Client: The target is reactive intermediate/imine deaminase from Alphaproteobacteria: MSNSNVITTDRAPAAIGPYSQARVHGGLLFVSGQLPIDPLTGKISSDDPAEQVKQCLTNIQAIAEAAGTSMAHCLKTTVLVTDLSRFADINAAYGQMFTAPYPARATYQVGALPLNAQIEVEAVIAII

The starting nanobody, numbered sequentially, is: QVQLVESGGGLVQAGGSLRLSCAASGFTSSLFITAWFRRAPGKEREFVAAIYWRSGRTFYTDSVKGRFTISRDHAKNTVSLQMNSLRPEDTAVYYCATRVRGRARIYWGQGTRVTVSA

In silico complex, binder last:
């Protein structure tokens, strides 16, 4: 019998390196940082960081659903951005993906992200 | 429930043209992206083309650029794939896939067969 602690879904970008889309332990789902890649095209579809954060969160949603949970059970997000001057737009788009109570959150600027992405989001989600 | 119906497949000689259609129904929010994939005999399903409904932005796999054109019709909720200069290696079952706005789930059609004879 295999351990079901590795989560995969084709509704989110495939893991293309030494990582899993998500791992499960102790009632928690640990979701890898999601780039704003559309799983249908394999590409980033917009240069607007508000659209990019929505795609990152949509990818997380797909992974959560594959694990039998949902965004409503998200406990923590970390939002990596390349341009904090766009924070108000990013935050507004982020907020559309959640309802209260909101996850705990860290947001900070980084020098670069893979594929010239402007946003990456990782999450920890409870499995209920 | 979202449903996708493909049509327009058939048999055509190399160099010919076909136009595939994908009609969407049963969705409660707006369509976000619709794409065509194909599965050739003995091969894995591969991406062909996609169009975003709001922006109209399109993407194509390299082997079809310049020969295939994807377009959308908002009034009919239909995406079309105009396939020109067809080659025997374009022979496959063609599937459409879509996502609705705000949802992660991908919906697939049943496929339409395209056969390109030499």
């Amino acid at each position: 019998m295999s351990n079901s602690n590795v989560i995969t879904t084709d509704r989110a970008p495939a893991a293309i390196g030494p990582y899993s889309q998500a791992r499960v332990h102790g009632g928690l789902l640990f979701v890898s940082g999601q780039l704003p890649i559309d799983p249908l095209t394999g590409k980033i579809s917009s240069d607007d960081p508000a659209e990019q954060v929505k795609q990152c969160l949509t990818n997380i949603q797909a992974i959560a659903e594959a694990a039998g949970t949902s965004m409503a059970h998200c406990l923590k997000t970390t939002v990596l951005v390349t341009d904090l001057s766009r924070f108000a737009d990013i935050n507004a788009a982020y907020g559309q993906m959640f309802t209260a109570p909101y996850p705990a959150r860290a947001t900070y600027q980084v020098g670069a992200l893979p594929l010239n992405a402007q946003i990456e989001v990782e999450a920890v989600i409870a499995i209920i | 429930q979202v449903q996708l119906v493909e049509s327009g497949g058939g048999l055509v000689q190399a160099g010919g043209s076909l136009r595939l259609s994908c009609a969407a129904s049963g969705f409660t929010s707006s369509l976000f992206i619709t794409a065509w994939f194909r599965r050739a005999p003995g091969k894995e399903r591969e991406f062909v083309a996609a169009i975003y409904w709001r922006s109209g932005r399109t993407f194509y796999t390299d082997s079809v650029k310049g020969r295939f054109t994807i377009s959308r019709d908002h009034a009919k909720n239909t995406v079309s794939l105009q396939m020109n200069s067809l080659r025997p290696e374009d022979t496959a079952v063609y599937y459409c896939a879509t996502r609705v706005r705000g949802r992660a789930r991908i919906y697939w059609g049943q496929g339409t067969r395209v056969t390109v004879s030499a």

Consultant: All structures and binding effects here are computed, not measured.

Client: Would R99A be expected to raise or lower binding?

Consultant: Lower it, most likely, and by a lot. Arg99, in the binder's CDR3 loop, forms a salt bridge with target Asp38 and a hydrogen bond to target Gln55. Alanine can make neither, and the variant has no reliable placement on the target. The starting design remains the parent, meaning the best so far.

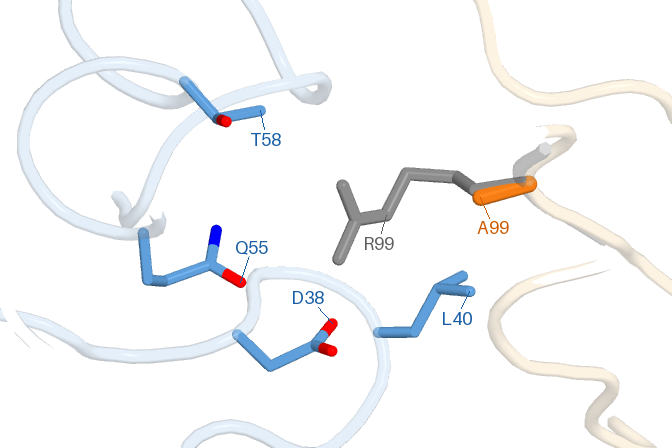
R99A laid onto the parent's pose, with the old side chain gray, the new one orange, and target Asp38, Leu40, Gln55 and Thr58 blue. Only one of the repeated predictions is pictured each time, with dashes for its possible hydrogen bonds; the text follows the consensus of the predictions, so the two can differ.

Client: What is the impact of F59Y/R99D?

Consultant: Predicted binding strength decreases sharply. In the parent, Phe59 of CDR2 rests against target Thr41 and Lys43, and tyrosine adds a hydroxyl to that ring. Aspartate at binder position 99 would face target Asp38 with a like charge. Repulsion is plausible, but the new contacts are uncertain and the two substitutions cannot be separated.

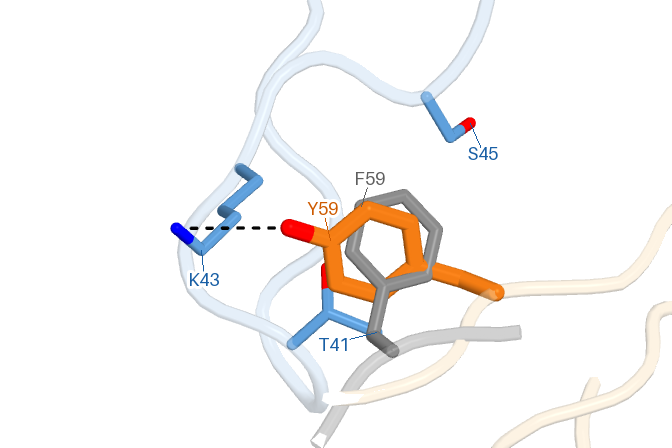
F59Y with target Thr41, Lys43 and Ser45.

Client: Is the A104Y variant expected to keep, gain or lose binding?

Consultant: It is likely to lose a great deal. Ala104 in CDR3 sits against Gln61 and Ala62 on a target helix. No dependable bound structure emerges with tyrosine, so I infer that a space suited to a methyl group cannot take a large ring.

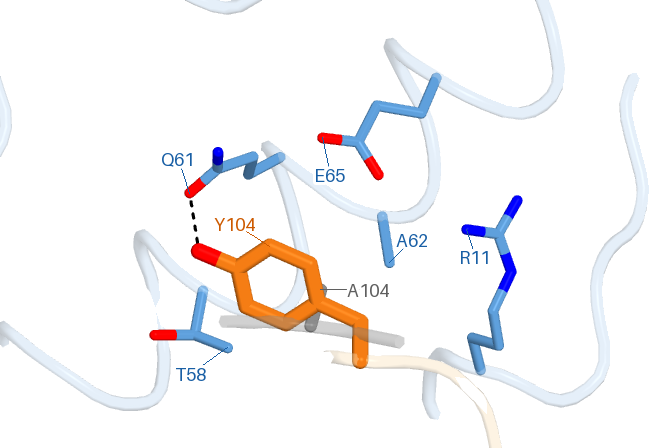
A104Y with target Arg11, Thr58, Gln61, Ala62 and Glu65.

Client: Does R57L/R103K leave predicted binding unchanged?

Consultant: No, predicted binding goes down. Arg57 in CDR2 lies against target Ser45 and hydrogen-bonds to its backbone, while Arg103 in CDR3 only grazes target Thr58. Lysine preserves the charge at 103, but leucine's side chain cannot donate a hydrogen bond. That makes 57 the likelier cause, though neither change is isolated and the variant's placement is unclear.

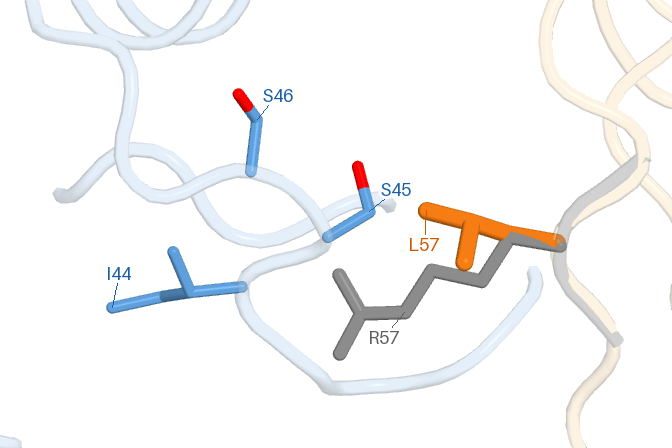
R57L with target Ile44, Ser45 and Ser46.

Client: Relative to the parent, would R57Y be expected to raise or lower binding?

Consultant: Lower it, most likely. Tyrosine can donate a hydrogen bond, but its rigid ring may not bring the hydroxyl to the backbone of target Ser45, which flexible arginine reaches. The prediction leaves the tyrosine's own contacts unresolved.

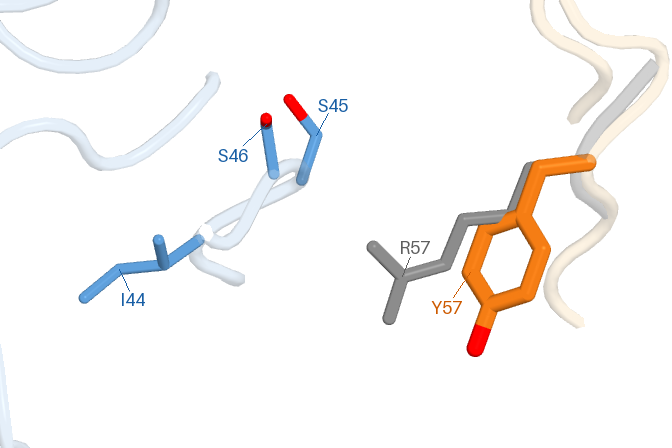
R57Y laid onto the parent's pose, with target Ile44, Ser45 and Ser46.

Client: What is I33K/R101Y expected to do to binding strength?

Consultant: It is predicted to decrease greatly. Ile33 in CDR1 nestles against target Leu40, whereas Arg101 in CDR3 has no consistent partner in the parent. Placing a charged lysine against that hydrophobic leucine is probably costly. With no trustworthy pose for the variant, though, a contribution from the tyrosine cannot be excluded.

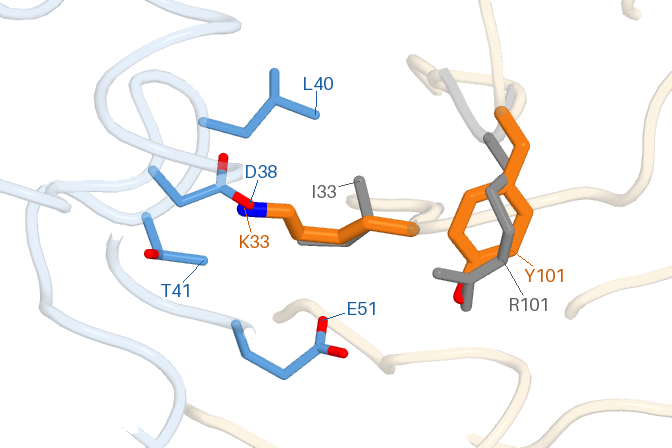
I33K/R101Y laid onto the parent's pose, with target Asp38, Leu40, Thr41 and Glu51.

Client: Is I106V expected to keep, gain or lose binding?

Consultant: Expect a large loss. Ile106 in CDR3 touches both Arg11 and Leu40 of the target. Valine is also hydrophobic and branched, but one carbon smaller, and the variant finds no convincing fit. Isoleucine's extra reach may be needed to span those target residues.

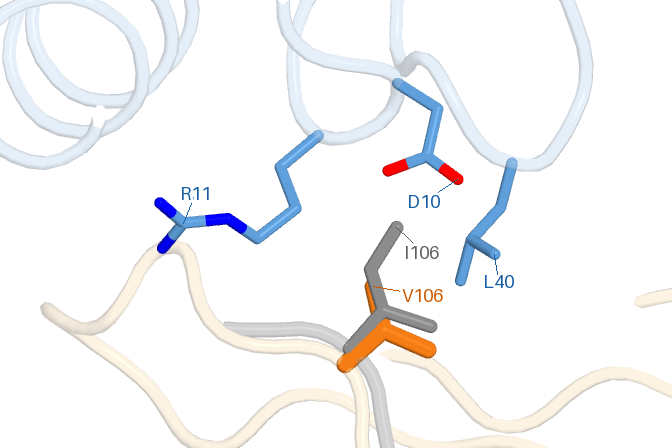
I106V with target Asp10, Arg11 and Leu40.

Client: Is modelled binding unchanged by Y52Q/I106N?

Consultant: No, computed binding falls steeply. Tyr52 in CDR2 hydrogen-bonds to target Asp38 and leans on target Ser45. Glutamine gives up that ring, while asparagine at 106 puts a polar amide where isoleucine meets target Arg11 and Leu40. Either could hurt, and the modelled complex is too uncertain to divide the blame.

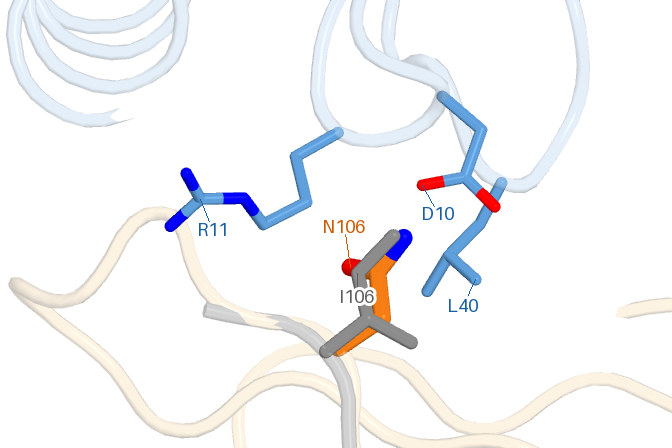
I106N with target Asp10, Arg11 and Leu40.

Client: Would Y52D be expected to raise or lower binding?

Consultant: Lower it, most likely. Aspartate lacks the ring that meets target Ser45 and the hydroxyl that bonds to target Asp38. It may also be repelled by Asp38, although where it would settle is unclear.

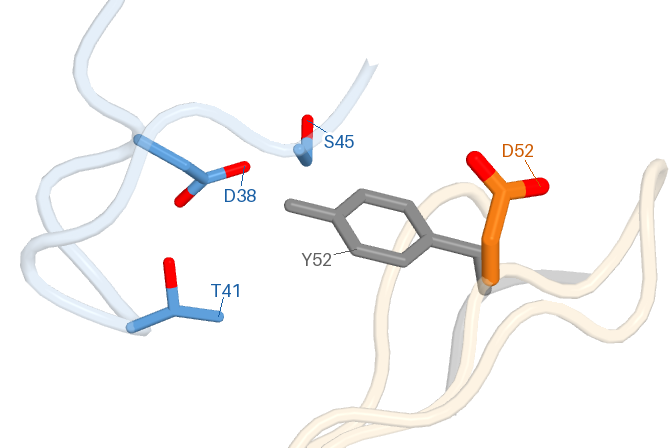
Y52D with target Asp38, Thr41 and Ser45.

Client: How does Y52W affect computed binding strength?

Consultant: Predicted strength decreases. Tryptophan is still aromatic, but it is bulkier and has no hydroxyl to offer target Asp38, and no clear binding arrangement results. Together with Y52D, this suggests that the site prefers tyrosine's particular size and donor position.

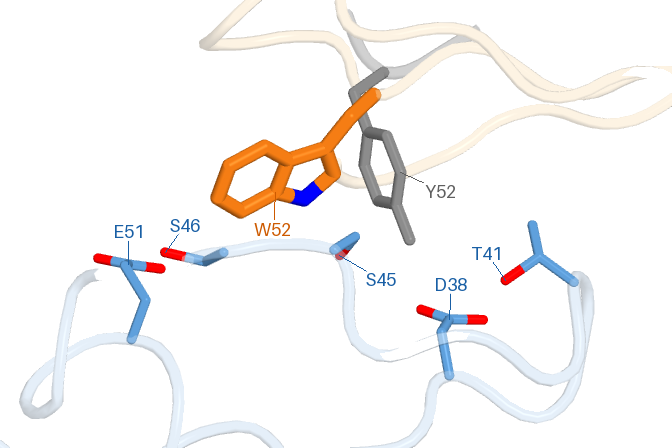
Y52W with target Asp38, Thr41, Ser45, Ser46 and Glu51.

Client: Is the F59E variant expected to keep, gain or lose binding?

Consultant: It is likely to gain a great deal. The binder's Phe59 simply rests against target Thr41 and Lys43. Glutamate keeps the contact with Thr41 and forms a salt bridge with Lys43, so pairing with the lysine's charge probably explains the gain. This variant becomes the parent.

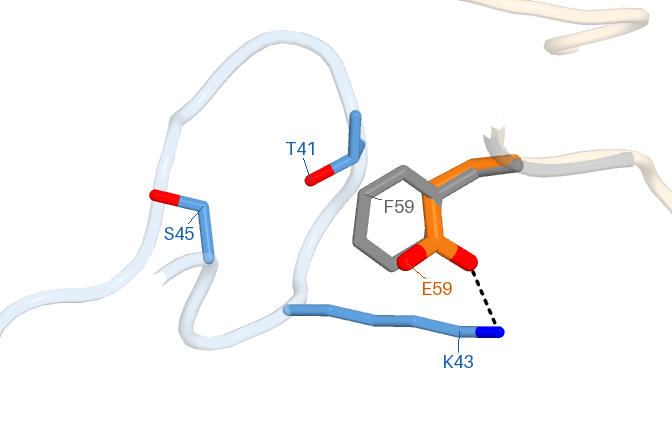
F59E with target Thr41, Lys43 and Ser45.

Client: Does R99N/I106L leave the new parent's modelled binding unchanged?

Consultant: No, predicted binding drops a long way. Short, neutral asparagine cannot reproduce Arg99's salt bridge with target Asp38. Leucine matches isoleucine in size but branches differently, which could disturb the fit against target Arg11 and Leu40. The variant cannot be placed reliably, and this pair does not reveal what leucine alone would do.

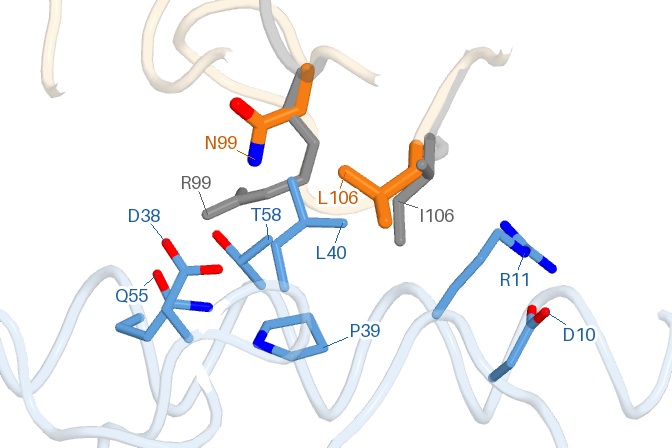
R99N/I106L laid onto the parent's pose, with target residues including Arg11, Asp38, Leu40 and Gln55.

Client: What is the impact of E59D?

Consultant: Computed binding strength decreases sharply. Aspartate keeps the negative charge but is one methylene shorter. Its contacts are unresolved, but it may be unable to lie along target Thr41 and still reach target Lys43 as glutamate does. Charge alone appears insufficient.

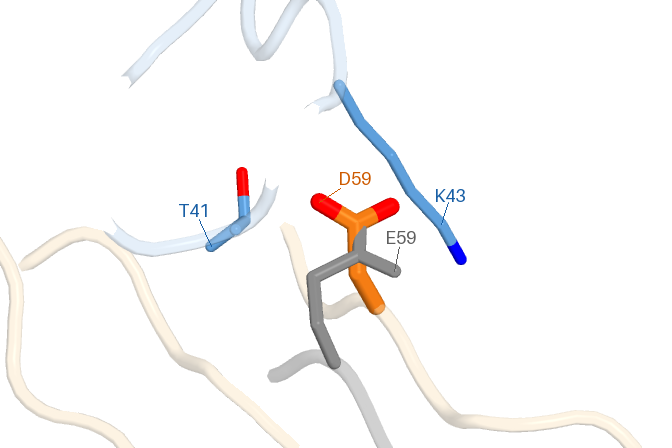
E59D with target Thr41 and Lys43.

Client: Is A35R predicted to keep, gain or lose binding?

Consultant: It is likely to lose heavily. Ala35 in CDR1 makes no persistent contact with the target, so lost contacts do not explain this. It lies between binder Ile33 and Phe37, which both touch target Leu40, and a long, charged arginine might crowd that hydrophobic patch. There is no firm pose to confirm it.

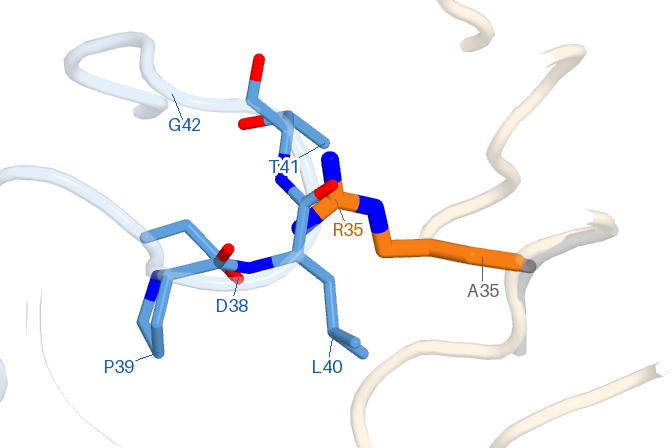
A35R laid onto the parent's pose, with target Asp38, Pro39, Leu40, Thr41 and Gly42.

Client: Does R57K/V100L leave computed binding unchanged?

Consultant: No, predicted binding goes up. The binder's Lys57 keeps the hydrogen bond to the backbone of target Ser45, though it loses arginine's packing against that residue. Position 100 in CDR3 has no stable target contact as either valine or leucine. The contacts do not explain the gain, and neither substitution can take the credit alone. Both pass into the new parent.

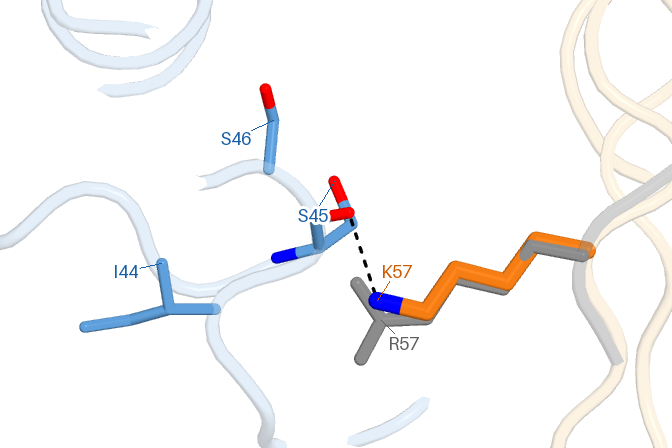
R57K with target Ile44, Ser45 and Ser46.

Client: Relative to this parent, would E59F be expected to raise or lower binding?

Consultant: Lower it, most likely. The restored phenylalanine still touches target Lys43, but the salt bridge is gone, as is the contact with target Thr41. This supports the inference that glutamate's charge pairing matters, and Glu59 stays.

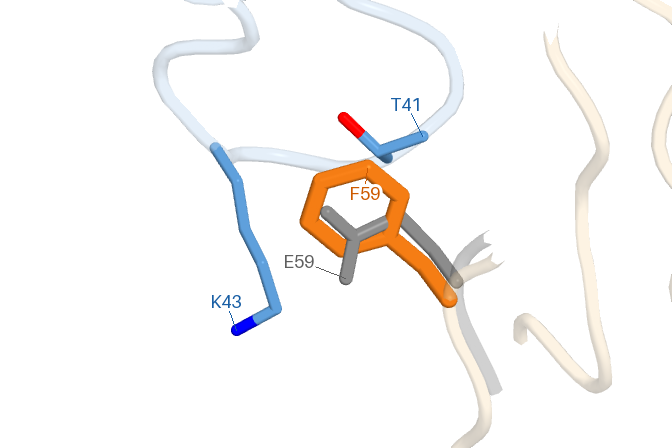
E59F with target Thr41 and Lys43.

Client: What does G102N do to modelled binding strength?

Consultant: It is predicted to increase. Gly102 in CDR3 only brushes target Gln61, whereas asparagine supplies a side chain that settles against Met97 on a target helix. The added surface contact is the probable benefit, and G102N joins the parent.

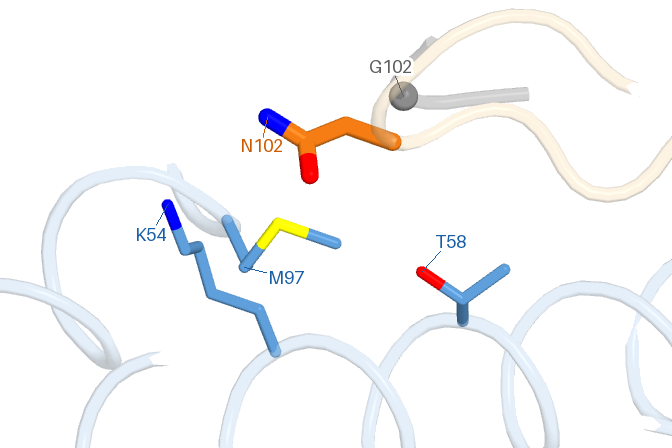
G102N with target Lys54, Thr58 and Met97.

Client: Is R99N on its own expected to keep, gain or lose binding?

Consultant: It is likely to lose a great deal. The binder's Asn99 hydrogen-bonds to target Asp38 and touches target Leu40, but arginine's salt bridge with Asp38 and its bond to target Gln55 disappear. CDR2 suffers too: Tyr52 loses its hydrogen bond to target Asp38, Lys57 its bond to the backbone of target Ser45, and Glu59 its salt bridge with target Lys43. Arg99 therefore seems to hold the wider interface in register, and it is retained.

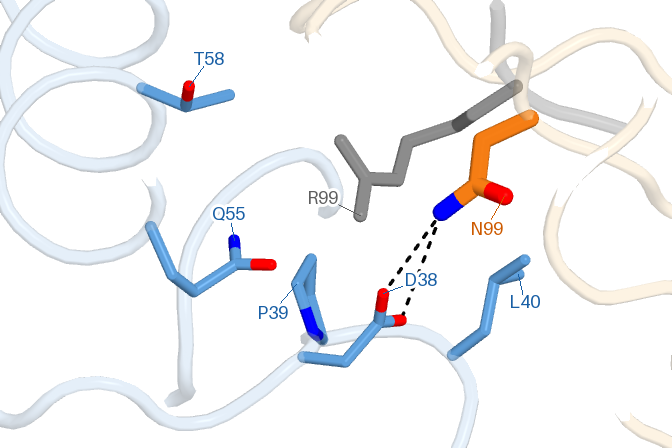
R99N with target Asp38, Pro39, Leu40, Gln55 and Thr58.

Client: Which variant ranks best overall?

Consultant: The one carrying R57K/F59E/V100L/G102N. Its predicted binding is far better than the starting design's, and its interface is modelled with confidence. Its sequence is: QVQLVESGGGLVQAGGSLRLSCAASGFTSSLFITAWFRRAPGKEREFVAAIYWRSGKTEYTDSVKGRFTISRDHAKNTVSLQMNSLRPEDTAVYYCATRLRNRARIYWGQGTRVTVSA

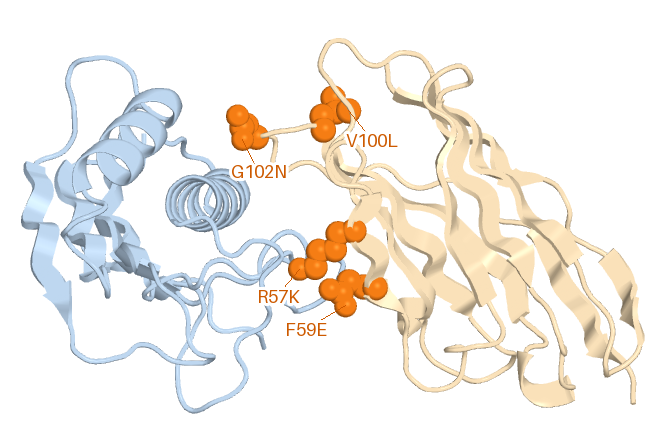
The whole final complex, with the target pale blue, the binder pale orange, and side chains that differ from the start as orange spheres.

Client: What does this target want from a binder?

Consultant: The predictions favor a precise polar fit to the target loop running from Asp38 to Ser45. On the binder, that means Arg99 to engage target Asp38 and Gln55, Tyr52 to bond to the same aspartate, and Glu59 to reach target Lys43. Position 57 appears to want a long, flexible donor, lysine or arginine, for the backbone of target Ser45.

They also favor close packing: binder Ile33, Ile106 and framework Phe37 around target Leu40, and framework Phe47 against target Thr41. Along the target's helices, they prefer a small residue at binder position 104, and asparagine over glycine at 102. In the best variant, binder Arg101 forms a salt bridge with target Glu51 but also lies near the like charge of target Lys54, so its net value is uncertain.

The predictions argue against replacing the binder's Arg99 or Tyr52, adding bulk at 35 or 104, putting tyrosine at 57 and, less certainly, putting a charge at 33. They also warn against shortening Glu59 or Ile106, where losing a single carbon brings a large drop in computed binding.